Student: How does a binder grip a surface made largely of charged side chains that water already solvates well? The site is on BlaR1 peptidase M56 from Bacillota, and the binder is an 85-residue minibinder.

The target sequence is: MADRKNNFFHFGLWQLIYIVLQCTWGLLQSTLGFILFLIHFRCPHDRFHGSIRTKWSTLNGISLGLFIFTPNDKHSRLLRRYNGNQLRLTDQCERMSVHEYGHTYQSLILGPLYLFTVGITSLGWSRLNRYKQLRKEYGIPYSSLWTERWANNLGEKVLGRPSIRH

The starting design is: QQTFDFNGGTAEIDIDDDLTAFKYTKANGKSIMLFIYKYDEYAYVLENGEYVASSYYLNTDEQKAKYEEALALYEEAKAALEAAQ

Tutor: Charged groups need partners when they lose water, while the carbon stems beneath them offer nonpolar surface. Here the target presents Leu87, Arg88, Asp91, Glu94 and Arg95 in helical structure, along with a loop carrying Gly160, Arg161 and Pro162. All structures and binding effects we discuss are computed estimates, untested by experiment.

Student: What does the binder's Ile15 to Thr do? The isoleucine only grazes the target's Arg88.

Tutor: It is predicted to be harmless. Threonine is just as peripheral, so its polarity probably matters little. The starting design remains the running best, and only improvements are carried forward.

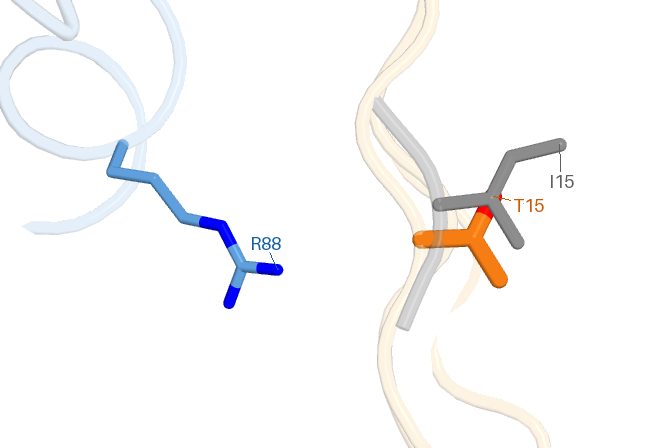
Ile15 to Thr beside the target's Arg88, with the old side chain gray, the new one orange and target residues blue. The close-ups each come from a single predicted structure, whose polar contacts are dashed; the description keeps to bonds found in a majority of the models.

Student: And Gln1 to Arg? That loop residue brushes the target's Asn85.

Tutor: Computed binding is essentially unchanged. Arginine rests against Asn85 and hydrogen-bonds to the target's Gly84 backbone, but contacts with Arg88, Arg95 and Gly160 are lost elsewhere, perhaps cancelling the gain.

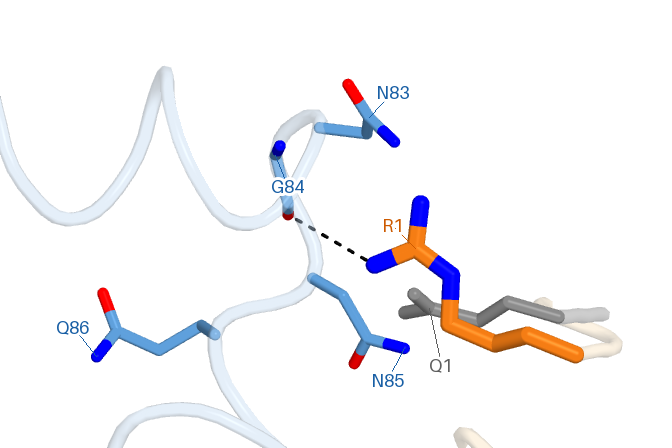
Gln1 to Arg near the target's Asn83, Gly84, Asn85 and Gln86.

Student: The binder's Tyr37, in a loop, touches and hydrogen-bonds to the target's Asp91 and Arg95. What about Tyr37 to Phe?

Tutor: Predicted affinity stays about level. The ring lies against the target's Arg95 and Pro162, the binder's Leu19 gains contact with Asp91, and a salt bridge to Arg88 passes from the binder's Asp14 to Asp18. The hydroxyl seems dispensable.

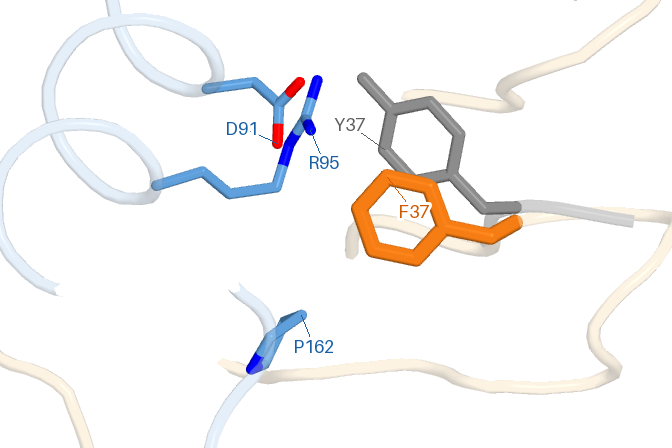
Tyr37 to Phe with the target's Asp91, Arg95 and Pro162.

Student: In the binder's fifth strand, Tyr44 hydrogen-bonds to the side chain and backbone of the target's Asp91 and lies against Glu94, Arg95 and Pro162. How does Tyr44 to Met fare?

Tutor: It is predicted to be very harmful. No reliable bound arrangement emerges, so there are no new contacts to describe. Flexible methionine has neither the flat ring nor the hydroxyl, and either could matter.

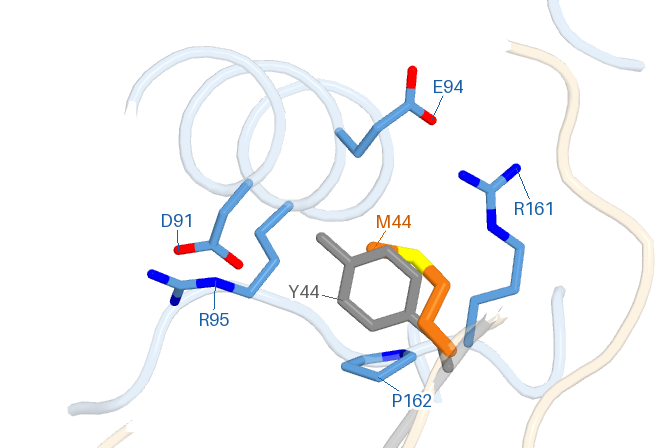
Tyr44 to Met with the target's Asp91, Glu94, Arg95, Arg161 and Pro162.

Student: What about Tyr44 to Arg, in that same spot by Asp91 and Glu94?

Tutor: Computed binding goes down sharply, again without a trustworthy placement. Arginine could in principle pair with those acids, but the target's Arg95 and Arg161 are also nearby. Charge apparently cannot substitute for the tyrosine's fit.

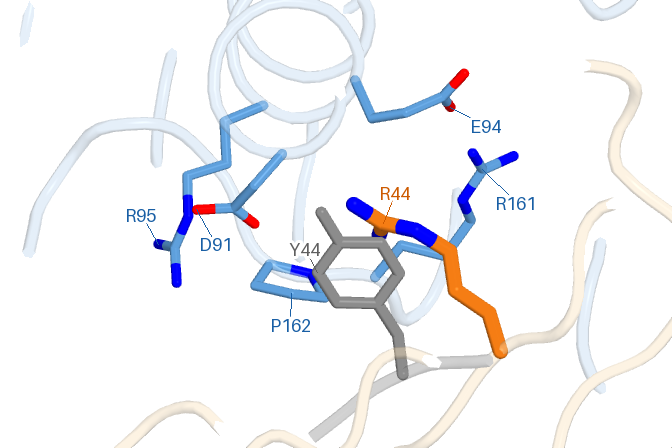
Tyr44 to Arg with the target's Asp91, Glu94, Arg95, Arg161 and Pro162.

Student: And Tyr44 to Ile, at the same contact with Asp91, Glu94, Arg95 and Pro162?

Tutor: Predicted affinity is far lower, and the binder's position is again uncertain. Isoleucine generally suits strands, but it is short and cannot hydrogen-bond through its side chain. Nonpolar bulk alone seems insufficient.

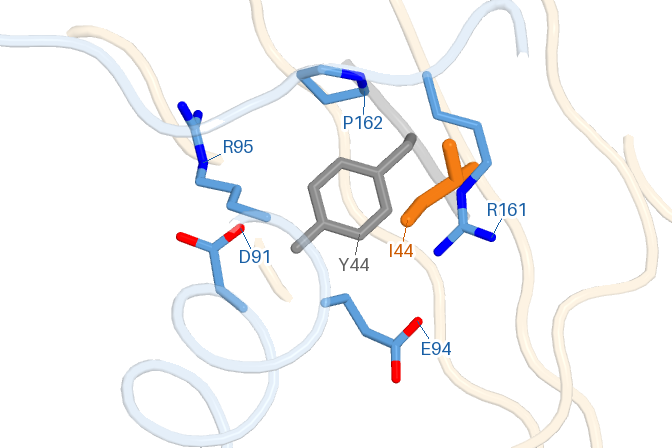
Tyr44 to Ile with the target's Asp91, Glu94, Arg95, Arg161 and Pro162.

Student: Tyr51, in the binder's sixth strand, hydrogen-bonds to the target's Gly160 backbone and leans on Arg161. What does Tyr51 to Phe do?

Tutor: That replacement is predicted to be helpful, and the mutant becomes the running best. The ring stays against Arg161 without the hydrogen bond. Possibly the bond only repays the cost of taking the hydroxyl out of water, but the contacts do not explain the gain.

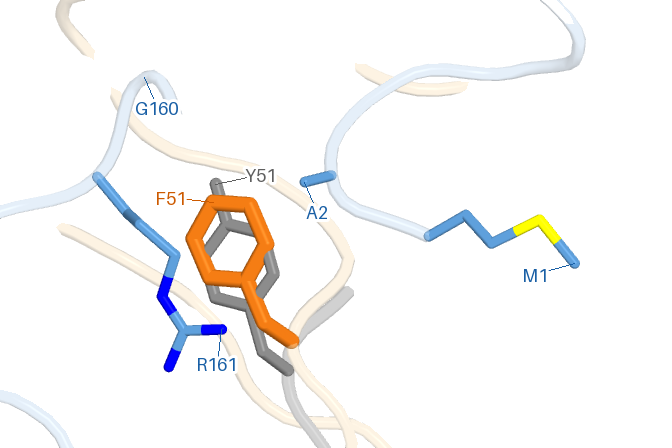
Tyr51 to Phe near the target's Gly160, Arg161, Met1 and Ala2.

Student: With Phe51 in place, Gln1 skims the target's Gly84 and Asn85. How does Gln1 to Arg do here?

Tutor: Computed binding holds steady. Arginine again meets Asn85 and bonds to the Gly84 backbone, while the binder's Met33 picks up Leu87. A bond at a chain end, which is often mobile, may be worth little.

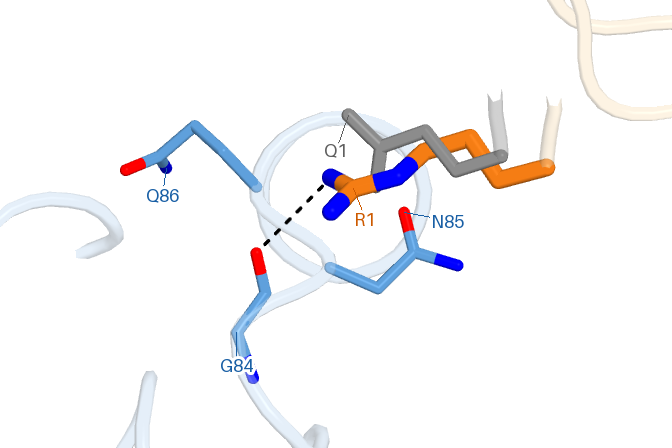
Gln1 to Arg beside the target's Gly84, Asn85 and Gln86.

Student: Phe35, in the binder's fourth strand, covers the target's Leu87 and Asp91. What about Phe35 to Tyr?

Tutor: It is predicted to be harmless. Tyrosine keeps those contacts and adds a hydrogen bond to the Leu87 backbone. That bond may merely replace one to water, and Phe35 stays.

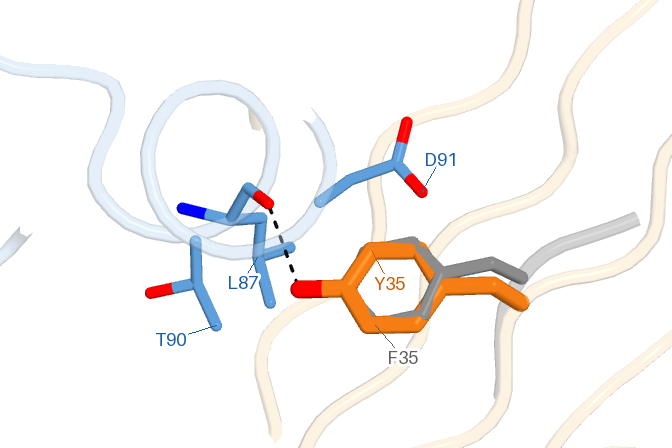
Phe35 to Tyr with the target's Leu87, Thr90 and Asp91.

Student: In the running best, fifth-strand Tyr42 hydrogen-bonds to the target's Glu156 and touches both it and Pro162. What follows from Tyr42 to Trp?

Tutor: Predicted affinity is higher, so Trp42 joins Phe51 in the running best. The hydrogen bond goes, but the larger ring system spreads across Glu156, Gly160, Arg161 and Pro162. Broader coverage of this loop is the likely benefit.

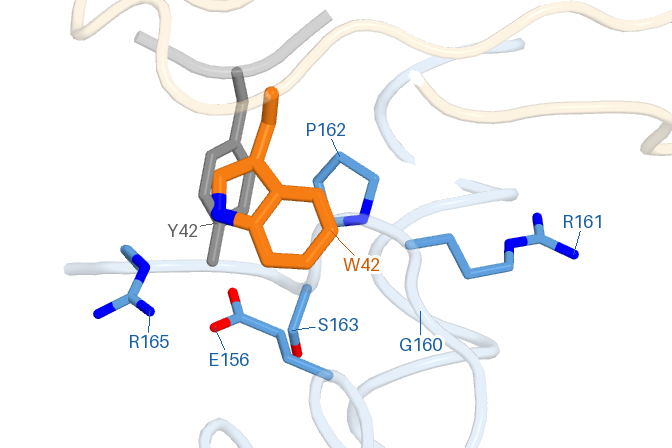
Tyr42 to Trp with the target's Glu156, Gly160, Arg161, Pro162, Ser163 and Arg165.

Student: The binder's Tyr37 now just rests against the target's Arg95. What happens with Tyr37 to Gly?

Tutor: Computed binding goes up, and Gly37 is carried forward too. Glycine makes no lasting target contact. The binder's Trp42 gains Arg95 while giving up Glu156 and Arg161, which are picked up by the binder's Tyr56 and Ser54 respectively. Removing the ring, which phenylalanine retained, may let these neighbors settle better, though added loop flexibility could also contribute.

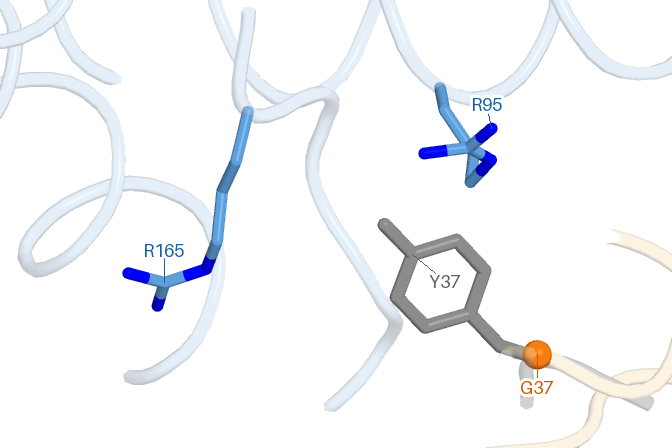
Tyr37 to Gly near the target's Arg95 and Arg165.

Student: In this design, Tyr44 still bonds to Asp91 and contacts Glu94, Arg95 and Pro162. How does Tyr44 to Leu fare?

Tutor: It is predicted to be harmful. The binder shifts, with leucine touching Glu94 and Arg161 and the Asp91 bond gone. Trp42 trades Arg95 for Arg161, Ser54 and Tyr56 lose their recent gains, and the binder's Tyr57 reaches the target's Leu159. Together, the replacements at 44 suggest that tyrosine holds the binder in register, though none separates the ring's role from the hydroxyl's.

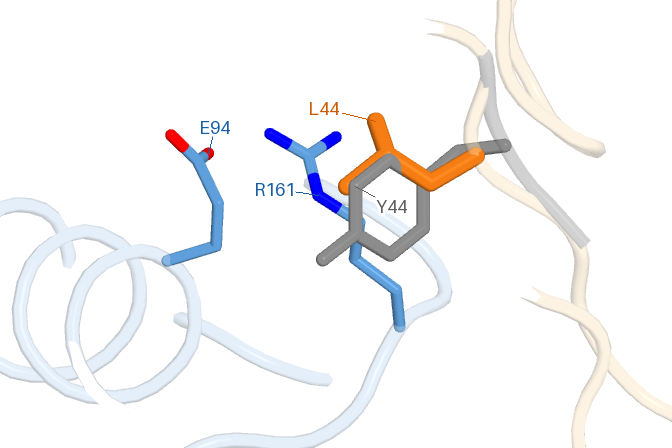
Tyr44 to Leu near the target's Glu94 and Arg161, with the old binder laid onto the new pose.

Student: Asp18, in a binder loop, forms a salt bridge with the target's Arg88. What about Asp18 to Thr?

Tutor: Predicted affinity hardly moves. Threonine only grazes Arg88, but the binder's Asp14 takes up a salt bridge with it. The neighboring acids seem able to cover for one another.

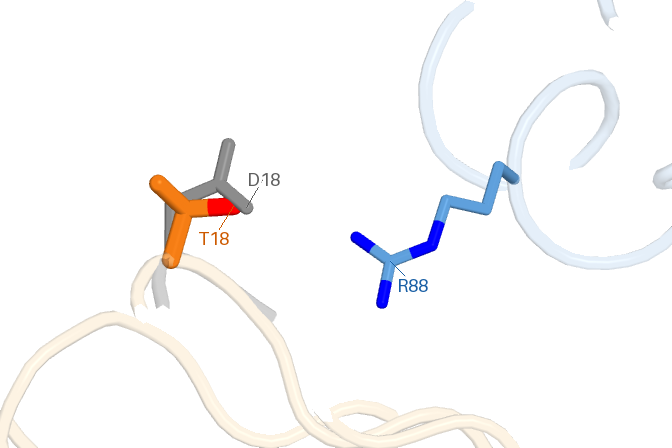
Asp18 to Thr beside the target's Arg88.

Student: Phe35 now touches the target's Thr90 as well as Leu87 and Asp91. What does Phe35 to Tyr do in this setting?

Tutor: Computed binding remains much the same. Tyrosine bonds to the Leu87 backbone and keeps Leu87 and Asp91, but loses Thr90. Either ring appears to serve.

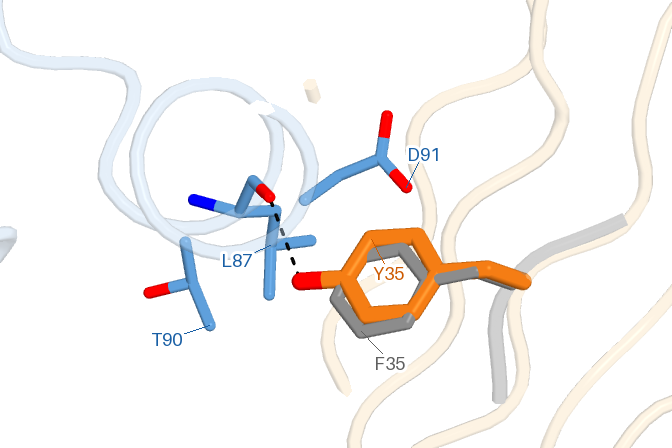
Phe35 to Tyr with the target's Leu87, Thr90 and Asp91.

Student: Leu19, in the binder's third strand, sits against the target's Arg88 and Asp91. And Leu19 to Met?

Tutor: The replacement is predicted to be harmless. Methionine touches the same residues, probably offering their carbon stems a similar nonpolar surface.

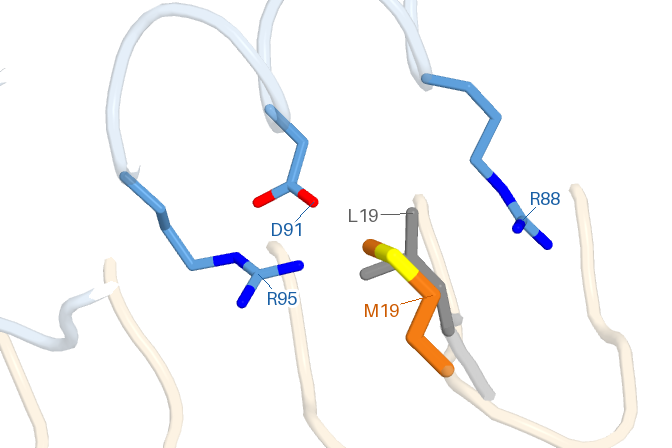
Leu19 to Met with the target's Arg88, Asp91 and Arg95.

Student: What about Leu19 to Val, at that same contact with Arg88 and Asp91?

Tutor: Predicted affinity is about the same. The shorter valine reaches only Arg88, and the binder's Asp18 loses its salt bridge. Neither lost contact seems essential, and Leu19 stays.

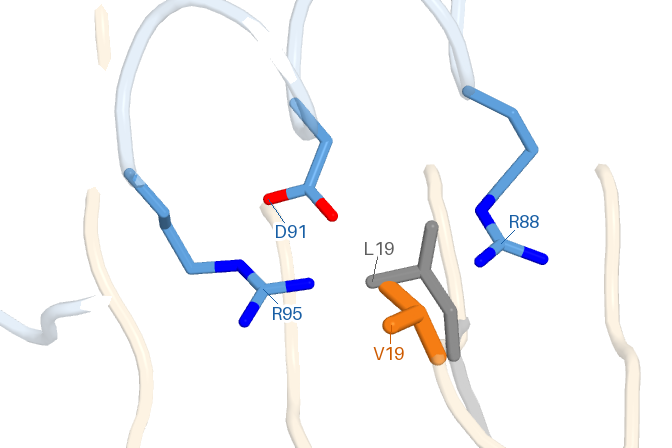
Leu19 to Val with the target's Arg88, Asp91 and Arg95.

Student: Phe51 lies against the target's Arg161. What does Phe51 to Tyr do alongside Trp42 and Gly37?

Tutor: Computed binding shows no clear change, so Phe51 stays. The hydrogen bond to the Gly160 backbone returns and the Arg161 contact persists. Phenylalanine's earlier advantage may depend on its surroundings, so it does not establish a rule against the hydroxyl.

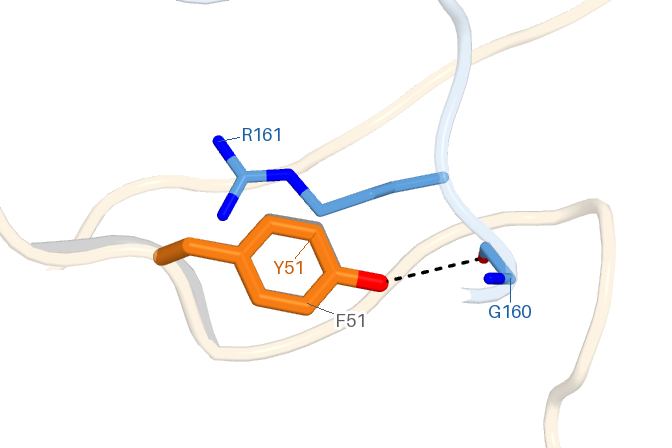
Phe51 to Tyr with the target's Gly160 and Arg161.

Student: Asp16, in the binder's second strand, makes a salt bridge to the target's Arg88. What about Asp16 to Lys?

Tutor: Even this charge reversal is predicted to be harmless. Lysine has only glancing contact with Arg88. It may turn toward water, while Asp18 remains available as a partner.

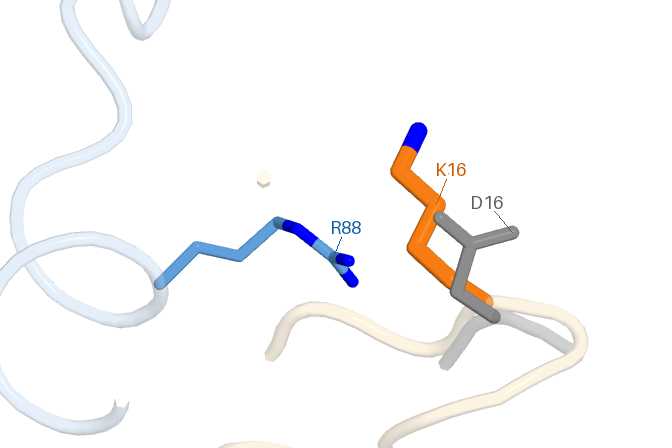
Asp16 to Lys beside the target's Arg88.

Student: Which design comes out best overall?

Tutor: The one combining Tyr51 to Phe, Tyr42 to Trp and Tyr37 to Gly. Its predicted affinity is far higher than the starting design's, and its interface is modeled with confidence.

Its sequence is: QQTFDFNGGTAEIDIDDDLTAFKYTKANGKSIMLFIGKYDEWAYVLENGEFVASSYYLNTDEQKAKYEEALALYEEAKAALEAAQ

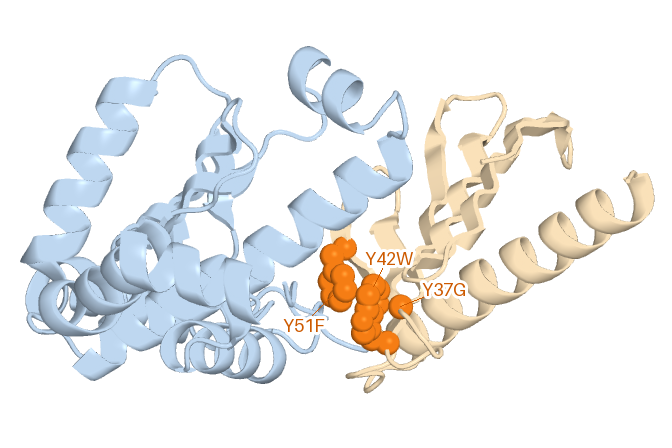
The whole final complex, with the target pale blue, the binder pale orange and side chains that differ from the start as orange spheres.

Student: So what does this target want from a binder?

Tutor: The predictions favor aromatic side chains laid across the charged surface. Above all they favor tyrosine at binder position 44, bonded to the target's Asp91 and resting on Glu94, Arg95 and Pro162. Around it they favor tryptophan at 42 against Arg95 and Pro162, glycine over tyrosine at 37, and phenylalanine at 51 against Arg161, though tyrosine does as well there in the final setting. Either ring suits position 35 over Leu87.

The binder's Ala21 and Lys23 against Leu87, Leu46 against Glu94, and Ser54, Tyr56 and Tyr57 along the Gly160 loop also contribute modeled contacts, but their preferences are untested. Near Arg88 the predictions are permissive: leucine, methionine or valine serves at 19, and Asp16 or Asp18 can be replaced singly.

They argue against methionine, arginine, isoleucine or leucine at 44, and against counting on extra hydrogen bonds at 1, 35 or 51, which bring no computed gain.